Editing a nanobody against a DSBA-like thioredoxin domain protein

The target is a DSBA-like thioredoxin domain-containing protein from Burkholderiales.

Target sequence: MTIEAFFDFVCPWCLIGKRNLQAAASRLAEARPDVSLKLLWRSHQLLPDTPVGGFDYQAFYLARLGSLDAIARRRAQVRQAGSAAGVNFNFERIALLPNTAAAHDLVAYAAGHGDEVQVAALIERLFCAYFMDGEDIGDFSVLERLGLDSGLDRQGLAEHLEASPGRHGGSVRQLPPAGYAISGVPCFVFNGTQALSGAHPPDTIFEAMLRSVRG

Starting nanobody, numbered sequentially rather than by an antibody scheme: QVQLVESGGGLVQAGGSLRLSCAASESTVTINMMGWFRQAPGPEREFVATIIPKIGGTYYRNSVKGRFTISRDNAKNTVYLQMNNMKPEDTAVYYCAAIRFGDTGSDGFIMYWGQGTQVTVSS

Here is the predicted structure of the unmutated complex.
Amino acid sequence: MTIEAFFDFVCPWCLIGKRNLQAAASRLAEARPDVSLKLLWRSHQLLPDTPVGGFDYQAFYLARLGSLDAIARRRAQVRQAGSAAGVNFNFERIALLPNTAAAHDLVAYAAGHGDEVQVAALIERLFCAYFMDGEDIGDFSVLERLGLDSGLDRQGLAEHLEASPGRHGGSVRQLPPAGYAISGVPCFVFNGTQALSGAHPPDTIFEAMLRSVRG
Amino acid sequence: QVQLVESGGGLVQAGGSLRLSCAASESTVTINMMGWFRQAPGPEREFVATIIPKIGGTYYRNSVKGRFTISRDNAKNTVYLQMNNMKPEDTAVYYCAAIRFGDTGSDGFIMYWGQGTQVTVSS
Repeated sequence: MTIEAFFDFVCPWCLIGKRNLQAAASRLAEARPDVSLKLLWRSHQLLPDTPVGGFDYQAFYLARLGSLDAIARRRAQVRQAGSAAGVNFNFERIALLPNTAAAHDLVAYAAGHGDEVQVAALIERLFCAYFMDGEDIGDFSVLERLGLDSGLDRQGLAEHLEASPGRHGGSVRQLPPAGYAISGVPCFVFNGTQALSGAHPPDTIFEAMLRSVRG
Repeated sequence: QVQLVESGGGLVQAGGSLRLSCAASESTVTINMMGWFRQAPGPEREFVATIIPKIGGTYYRNSVKGRFTISRDNAKNTVYLQMNNMKPEDTAVYYCAAIRFGDTGSDGFIMYWGQGTQVTVSS
């Protein structure tokens, strides 16, 4: 069974969804050890016009949401859902809204040079660097450190980062299967035919996995 | 669709002052954010200062805090950057930018850029 997970790093629901997808995958491995599961991580940059140097994070979300109260309500909602998935967001540590194109380029590089476990771990490190530590994941020094921490080869990584299209910004979106449109992230596409949109609980994702095995 | 026209660039001696203006083709109160970016030789346009025209909130790059002031005049659909105590490292092409958010249910935005104005600080 193949699941394509569409995501962006500035989306906190994508981190929650990734954790819930992994919990459902572990449950599937126990219930149906005969089923082979392949996870494919698909780039879907939400804010492609973000300048390479990023924006002031607080200014952006104040302008976007309209008030400090609206920001607080959104953060409380995300934190509550995050706690259920074992995620403790540190929104107050974030200074910059990054351009995520280079982070997605790094994940694509890792997919060509590592296994699925290493790629999932890199994605987790990038999410945590942003949402827990408040690091600028559009900064190439940060990306290099995270790539090295994930086990990528030092010289190969340095050459990749130097050549990365993400140095100049732009849009990074991988296309879904023909005849299907992604309206938001996270989105999980099962065997190219059935989609689950949103950071659903692990039980909901697990039931969708079971339907995709039978169908 | 949002057109931005910068003016006020030029040559200034270190320690001097310069004021940039950016006139918008649309009402600034309908623009979610406006600001100034600069580009020295190299690919990156770096953030300098932004303002939320509707509420007047301002935000600055740390290296310009206390020297630069962004302001707006919504009656003239214009934002300004007052640059004081200028340093050679402030030499760049300065771009006015405007951000308009997408419709309900979208997290996206559109970035509009001016043509740029050269600012040169001589030592």

All structures and outcomes here are computed predictions, untested by experiment.

What is the predicted net effect of M33L on binding?

Result: A net gain, so this variant becomes the parent, the design that further edits build on. In CDR1, leucine packs against target helix residues A59, F60 and A63, just as methionine did. Its branched, less flexible side chain may suit this nonpolar surface better.

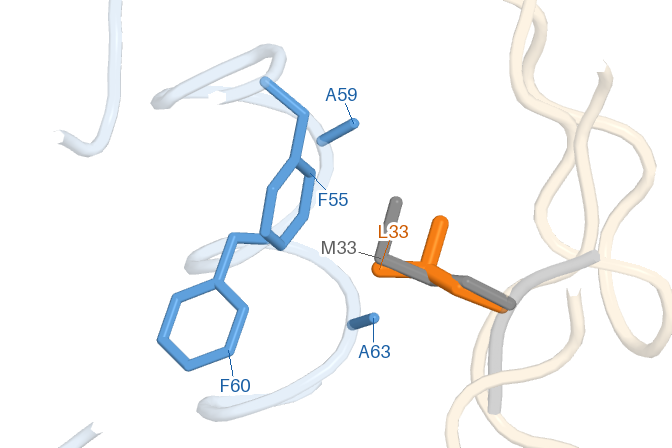
M33L beside target F55, A59, F60 and A63, with the old side chain gray, the new one orange and the target blue. In every panel, a dashed line is a polar contact in that particular model; the text follows the consensus of the predictions, so the two can differ.

Is L33A+I52Y predicted to reduce binding?

Result: Yes, sharply, and no reliable pose emerges. The parent's L33 covers target A59, F60 and A63, while I52 in CDR2 covers L62 and A63. Alanine may leave a gap and tyrosine may crowd the helix, but their effects cannot be separated.

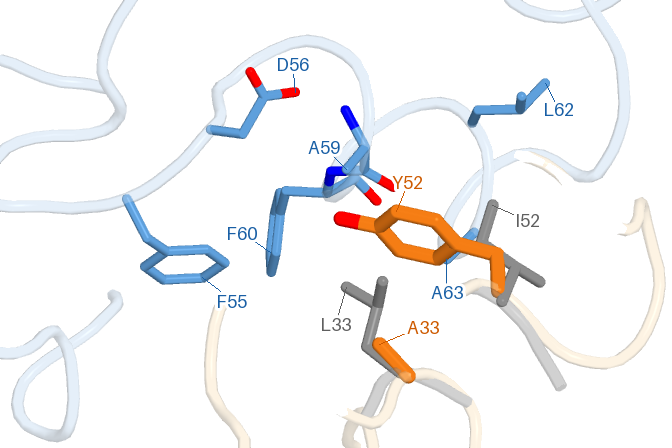
L33A+I52Y laid onto the earlier pose, near target A59, F60, L62 and A63.

True or false: is F109Y+M111Q expected to bind less tightly than the parent?

Result: True, far less tightly, with no dependable pose. In the parent's CDR3, F109 nestles among target L47, D49, T50, F55 and F60. M111 rests on target P51 and hydrogen-bonds to D49 through its backbone. Both edits add polarity, which may disrupt this packing.

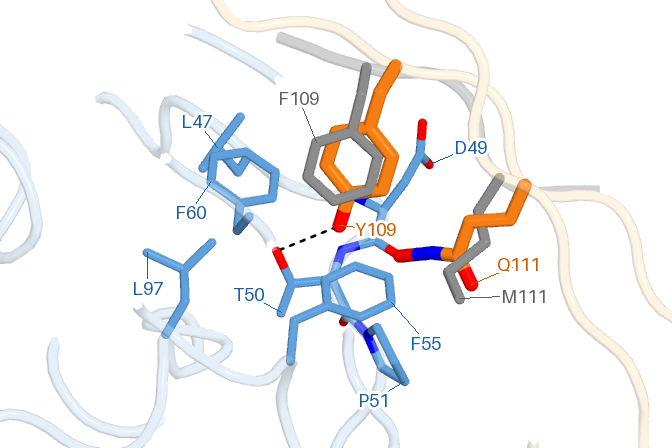
F109Y+M111Q with target L47, D49, T50, P51, F55 and F60.

Is the G102A variant predicted to bind worse?

Result: No, about equally, and the parent stays. This CDR3 glycine only grazes target R64, and alanine makes no lasting contact, so little seems at stake.

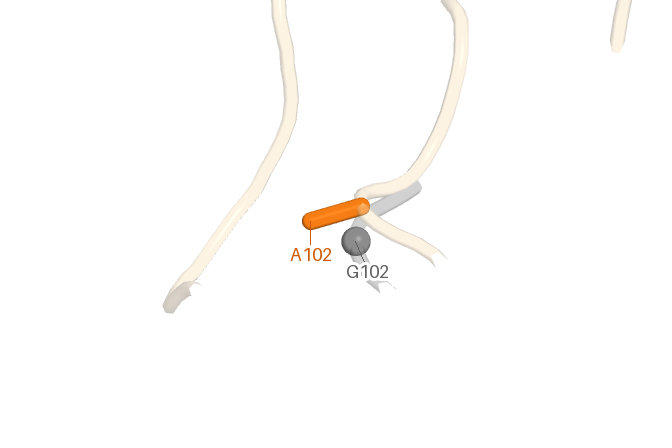
G102A, with no target residue close enough to draw.

Could I110L weaken the modelled interaction?

Result: Unlikely; it should stay similar, and the edit is not kept. Both side chains merely brush target D49, so this CDR3 position appears to contribute little despite lying between F109 and M111.

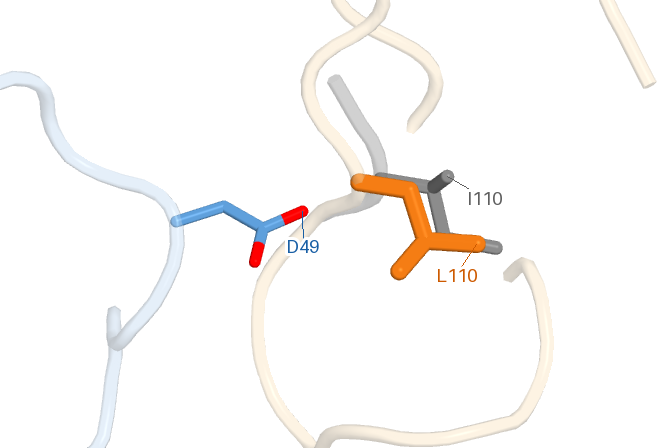
I110L beside target D49.

Is L33A+F109E a predicted gain in affinity?

Result: No, it is a large loss, and the model cannot place the binder confidently. Alanine shortens the side chain lying on the target helix. Glutamate replaces a well-packed ring with a negative charge near target D49, also acidic. Either could be responsible.

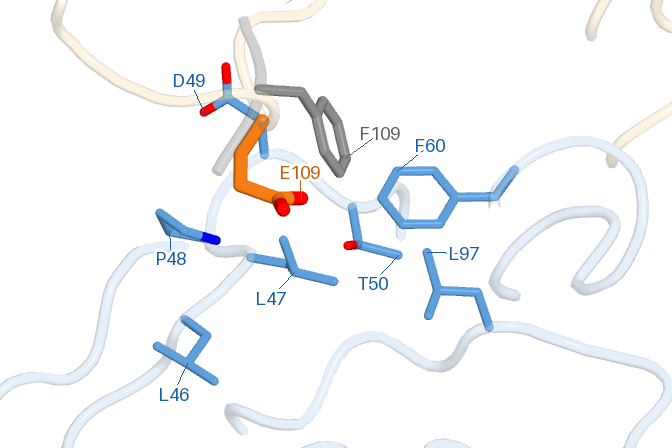
F109E laid onto the earlier pose, near target L47, D49, T50 and F60.

What net effect on binding is computed for Y59L?

Result: A net loss. In CDR2, tyrosine spans target D56, Q58 and A59, whereas leucine keeps Q58 and A59 but misses D56. Packing on target F55 also shifts, with binder T50 and M111 gaining it and framework F47 losing it. The longer, flatter ring probably covers this stretch better.

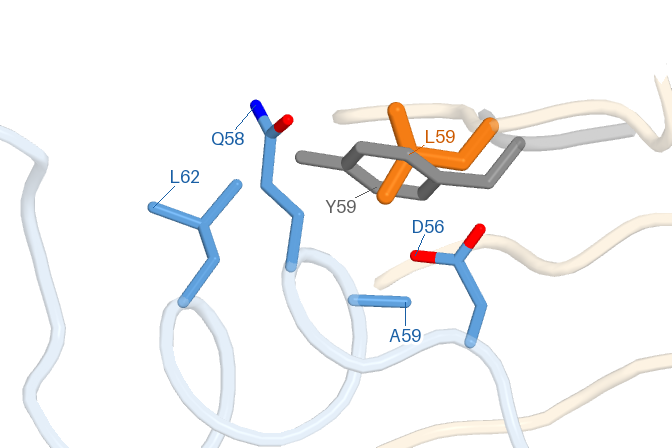
Y59L with target D56, Q58, A59 and L62.

Does L33Y+F109H reduce predicted binding?

Result: Yes, greatly, leaving no trustworthy pose. Tyrosine may be too bulky for leucine's place against target A59, F60 and A63. Histidine is smaller and more polar than the phenylalanine it replaces beside target L47, F55 and F60. Neither edit can be blamed alone.

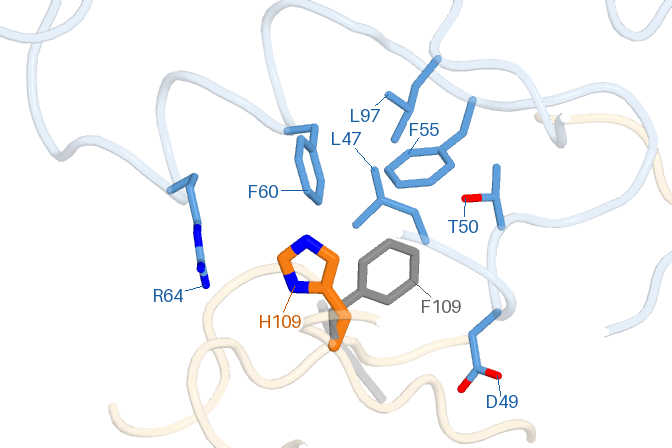
F109H laid onto the earlier pose, near target L47, D49, F55 and F60.

True or false: is the I52R variant expected to bind less tightly?

Result: True, by a wide margin, and its pose is uncertain. Isoleucine packs against target L62 and A63, a nonpolar patch that probably cannot accommodate a long, charged arginine.

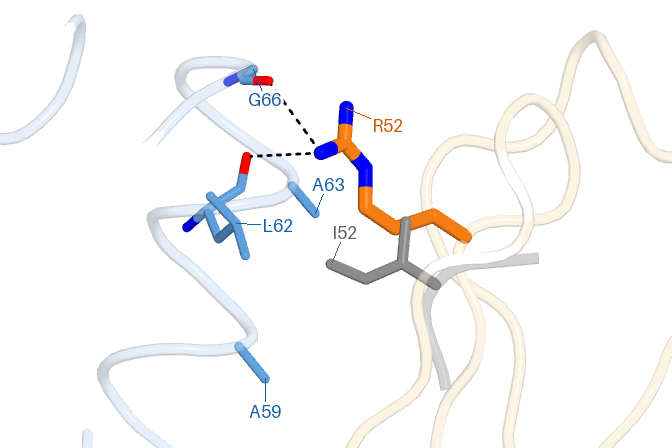
I52R with target A59, L62, A63 and G66.

Is F109Y alone predicted to bind worse?

Result: Yes, worse. Tyrosine keeps the ring's contacts and adds hydrogen bonding to target T50, including its backbone, but binder L33 loses target A59. Burying the hydroxyl may cost more than the bonding repays. F109Y+M111Q fared worse still, suggesting that glutamine added harm of its own.

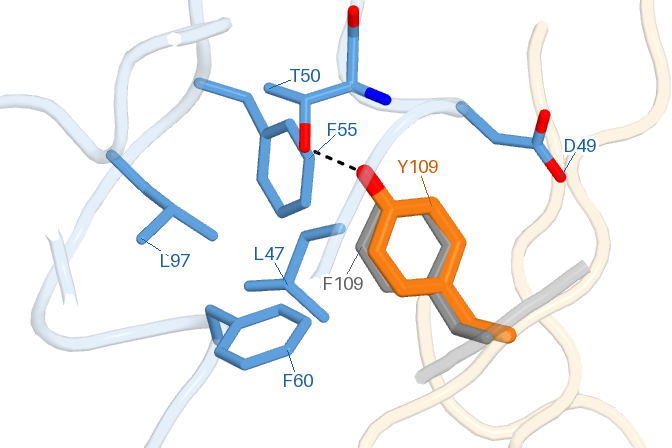
F109Y with target L47, D49, T50, F55 and F60.

Could I55L weaken the modelled interaction?

Result: Unlikely; it should strengthen it, and the variant becomes the parent. This CDR2 residue trades a glancing contact with target L62 for one with G66. Such faint contacts do not explain the gain.

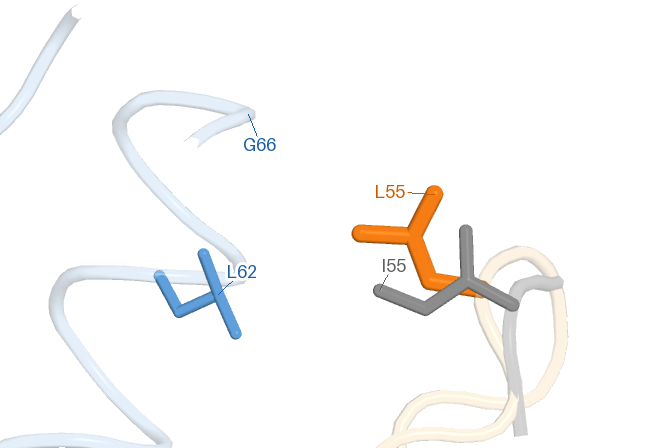
I55L beside target L62 and G66.

Is I52F a predicted gain-of-affinity edit?

Result: No, expected affinity falls steeply and no convincing pose is found. Phenylalanine is nonpolar like isoleucine, yet fares as poorly as arginine. The space against target L62 and A63 therefore seems to demand a compact shape too.

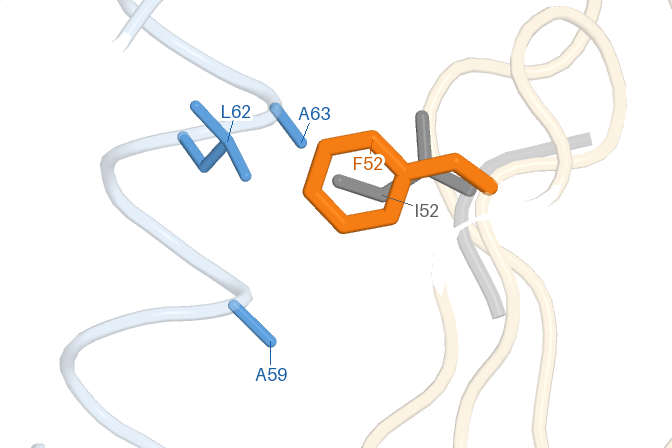
I52F with target A59, L62 and A63.

What is the expected net effect of N32M on binding?

Result: A large net loss. In CDR1, methionine packs on target A63, which asparagine only skims, while the neighboring L33 loses target F60. The edit may disturb the loop, but these contacts hardly account for so large a drop.

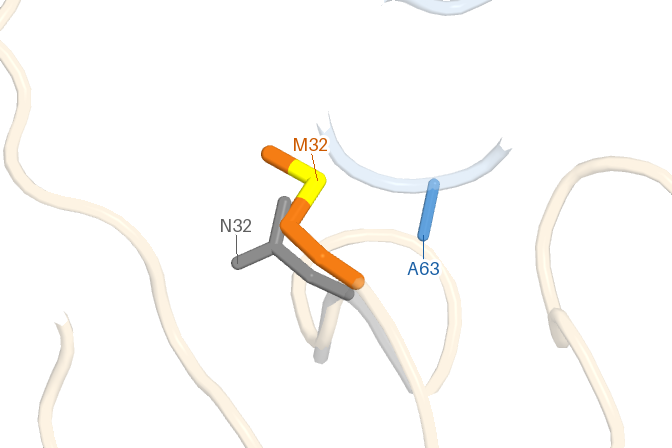
N32M beside target A63.

Is S106Y+G108L predicted to reduce binding?

Result: Yes, it reduces it. The parent's S106 makes a backbone hydrogen bond to target R64, while tyrosine only grazes target L46. At 108, leucine keeps glycine's light contact with target L46 and L47 but not R64. The added bulk may pull CDR3 away from that arginine, though neither edit is tested alone.

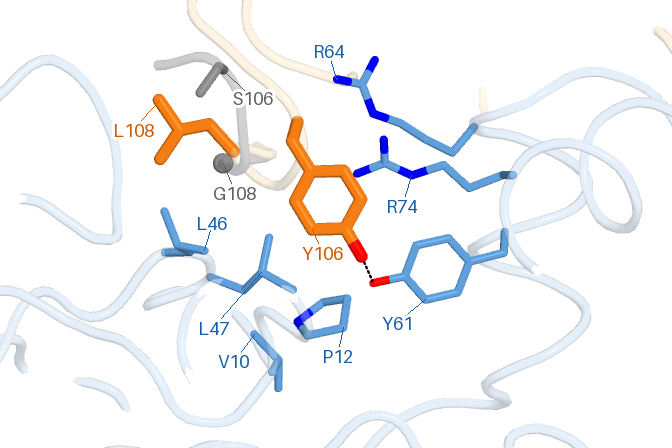
S106Y+G108L, with the old binder laid onto the new pose, near target L46, L47 and R64.

True or false: should I52Y+M111I bind less tightly in the model?

Result: True, much less tightly, without a reliable pose. Another ring replaces the isoleucine on target L62 and A63, and I52F suggests this could suffice. The effect of branching at 111, where methionine lies on target D49 and P51, remains unknown.

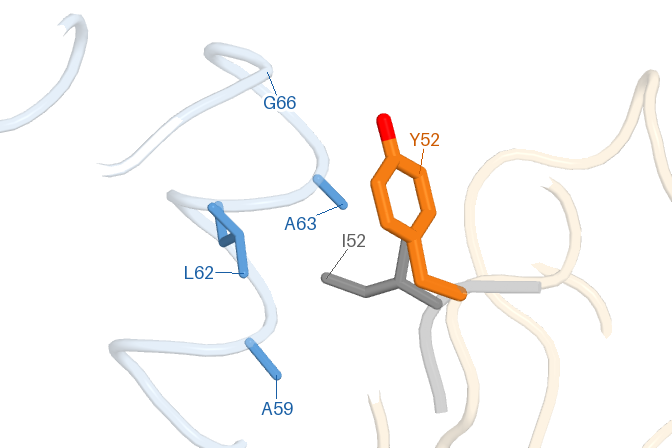
I52Y with target A59, L62, A63 and G66.

Is the G57D+G102L variant predicted to bind worse?

Result: No, better, and both edits pass into the new parent. Neither glycine holds a steady contact. Aspartate in CDR2 now packs against target L62, and leucine in CDR3 brushes target R64. Wider coverage or stiffer loops may help, but the credit cannot be divided.

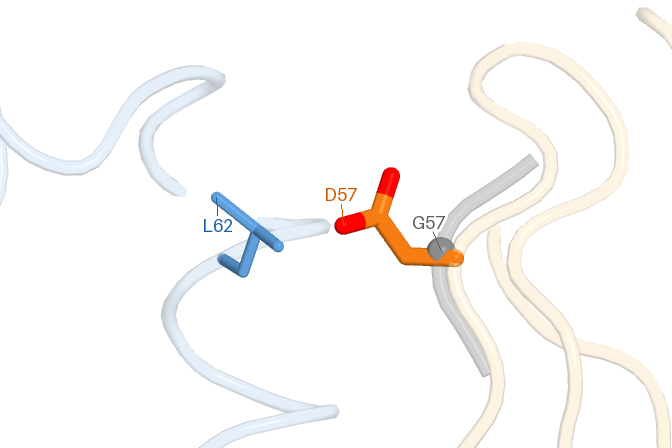
G57D beside target L62.

Could P53I+G108S weaken the modelled interaction?

Result: Unlikely; it should strengthen it, and both edits are kept. Position 53 in CDR2 stays clear of the target, and serine at 108 skims target L46 and L47 but no longer R64. Binder D107 gains packing on target F60 and Y61, while L33 loses F60. A subtle reseating of CDR3 may be the cause, with neither edit isolated.

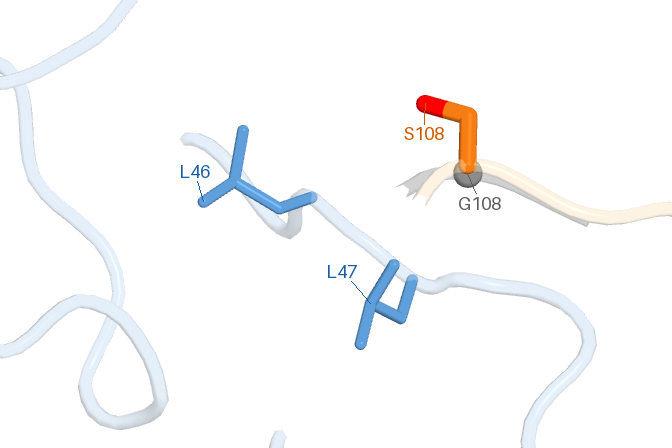
G108S beside target L46 and L47.

The best design overall carries M33L+P53I+I55L+G57D+G102L+G108S. It has a confidently modelled interface and is predicted to bind far better than the start.

Final sequence: QVQLVESGGGLVQAGGSLRLSCAASESTVTINLMGWFRQAPGPEREFVATIIIKLGDTYYRNSVKGRFTISRDNAKNTVYLQMNNMKPEDTAVYYCAAIRFLDTGSDSFIMYWGQGTQVTVSS

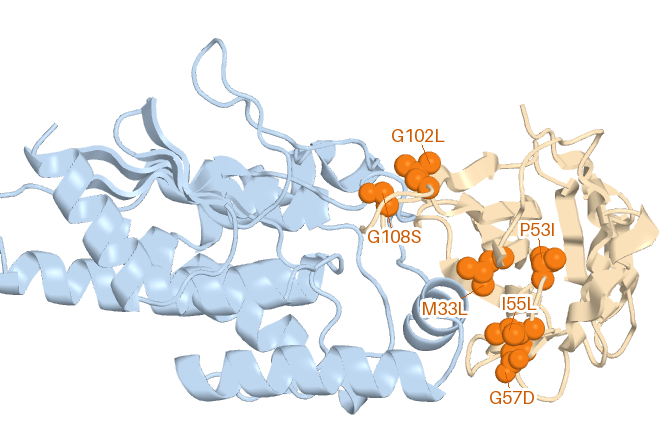
The final complex, with the target pale blue, the binder pale orange and side chains that differ from the start as orange spheres.

What does this target want from a binder?

The predictions favor close-fitting nonpolar side chains on the target helix around A59, L62 and A63: leucine at binder position 33 and isoleucine at 52. They prefer tyrosine to leucine at 59, where it reaches target D56. Binder L55 and D57 extend the coverage of target L62, and F101, never edited, lies on target F60, A63 and R64.

On the neighboring target loop, they favor phenylalanine at 109 and keeping M111, whose backbone bonds to target D49. Binder F37, F47, I99 and W113, all untested, add packing around target P51 and F55. The polar anchors in the final model are binder D107, which forms salt bridges with target R64 and R74 and a hydrogen bond with Y61, and the S106 backbone, bonded to target R64.

The predictions disfavor rings or arginine at 52, polar replacements at 109, methionine at 32, and bulk at 106 and 108 together. Very small or bulky residues at 33 are suspect, though tried only alongside other edits. Gains come from one conservative swap in the core and from edits around its rim, whereas an added contact or hydrogen bond does not by itself mean tighter predicted binding.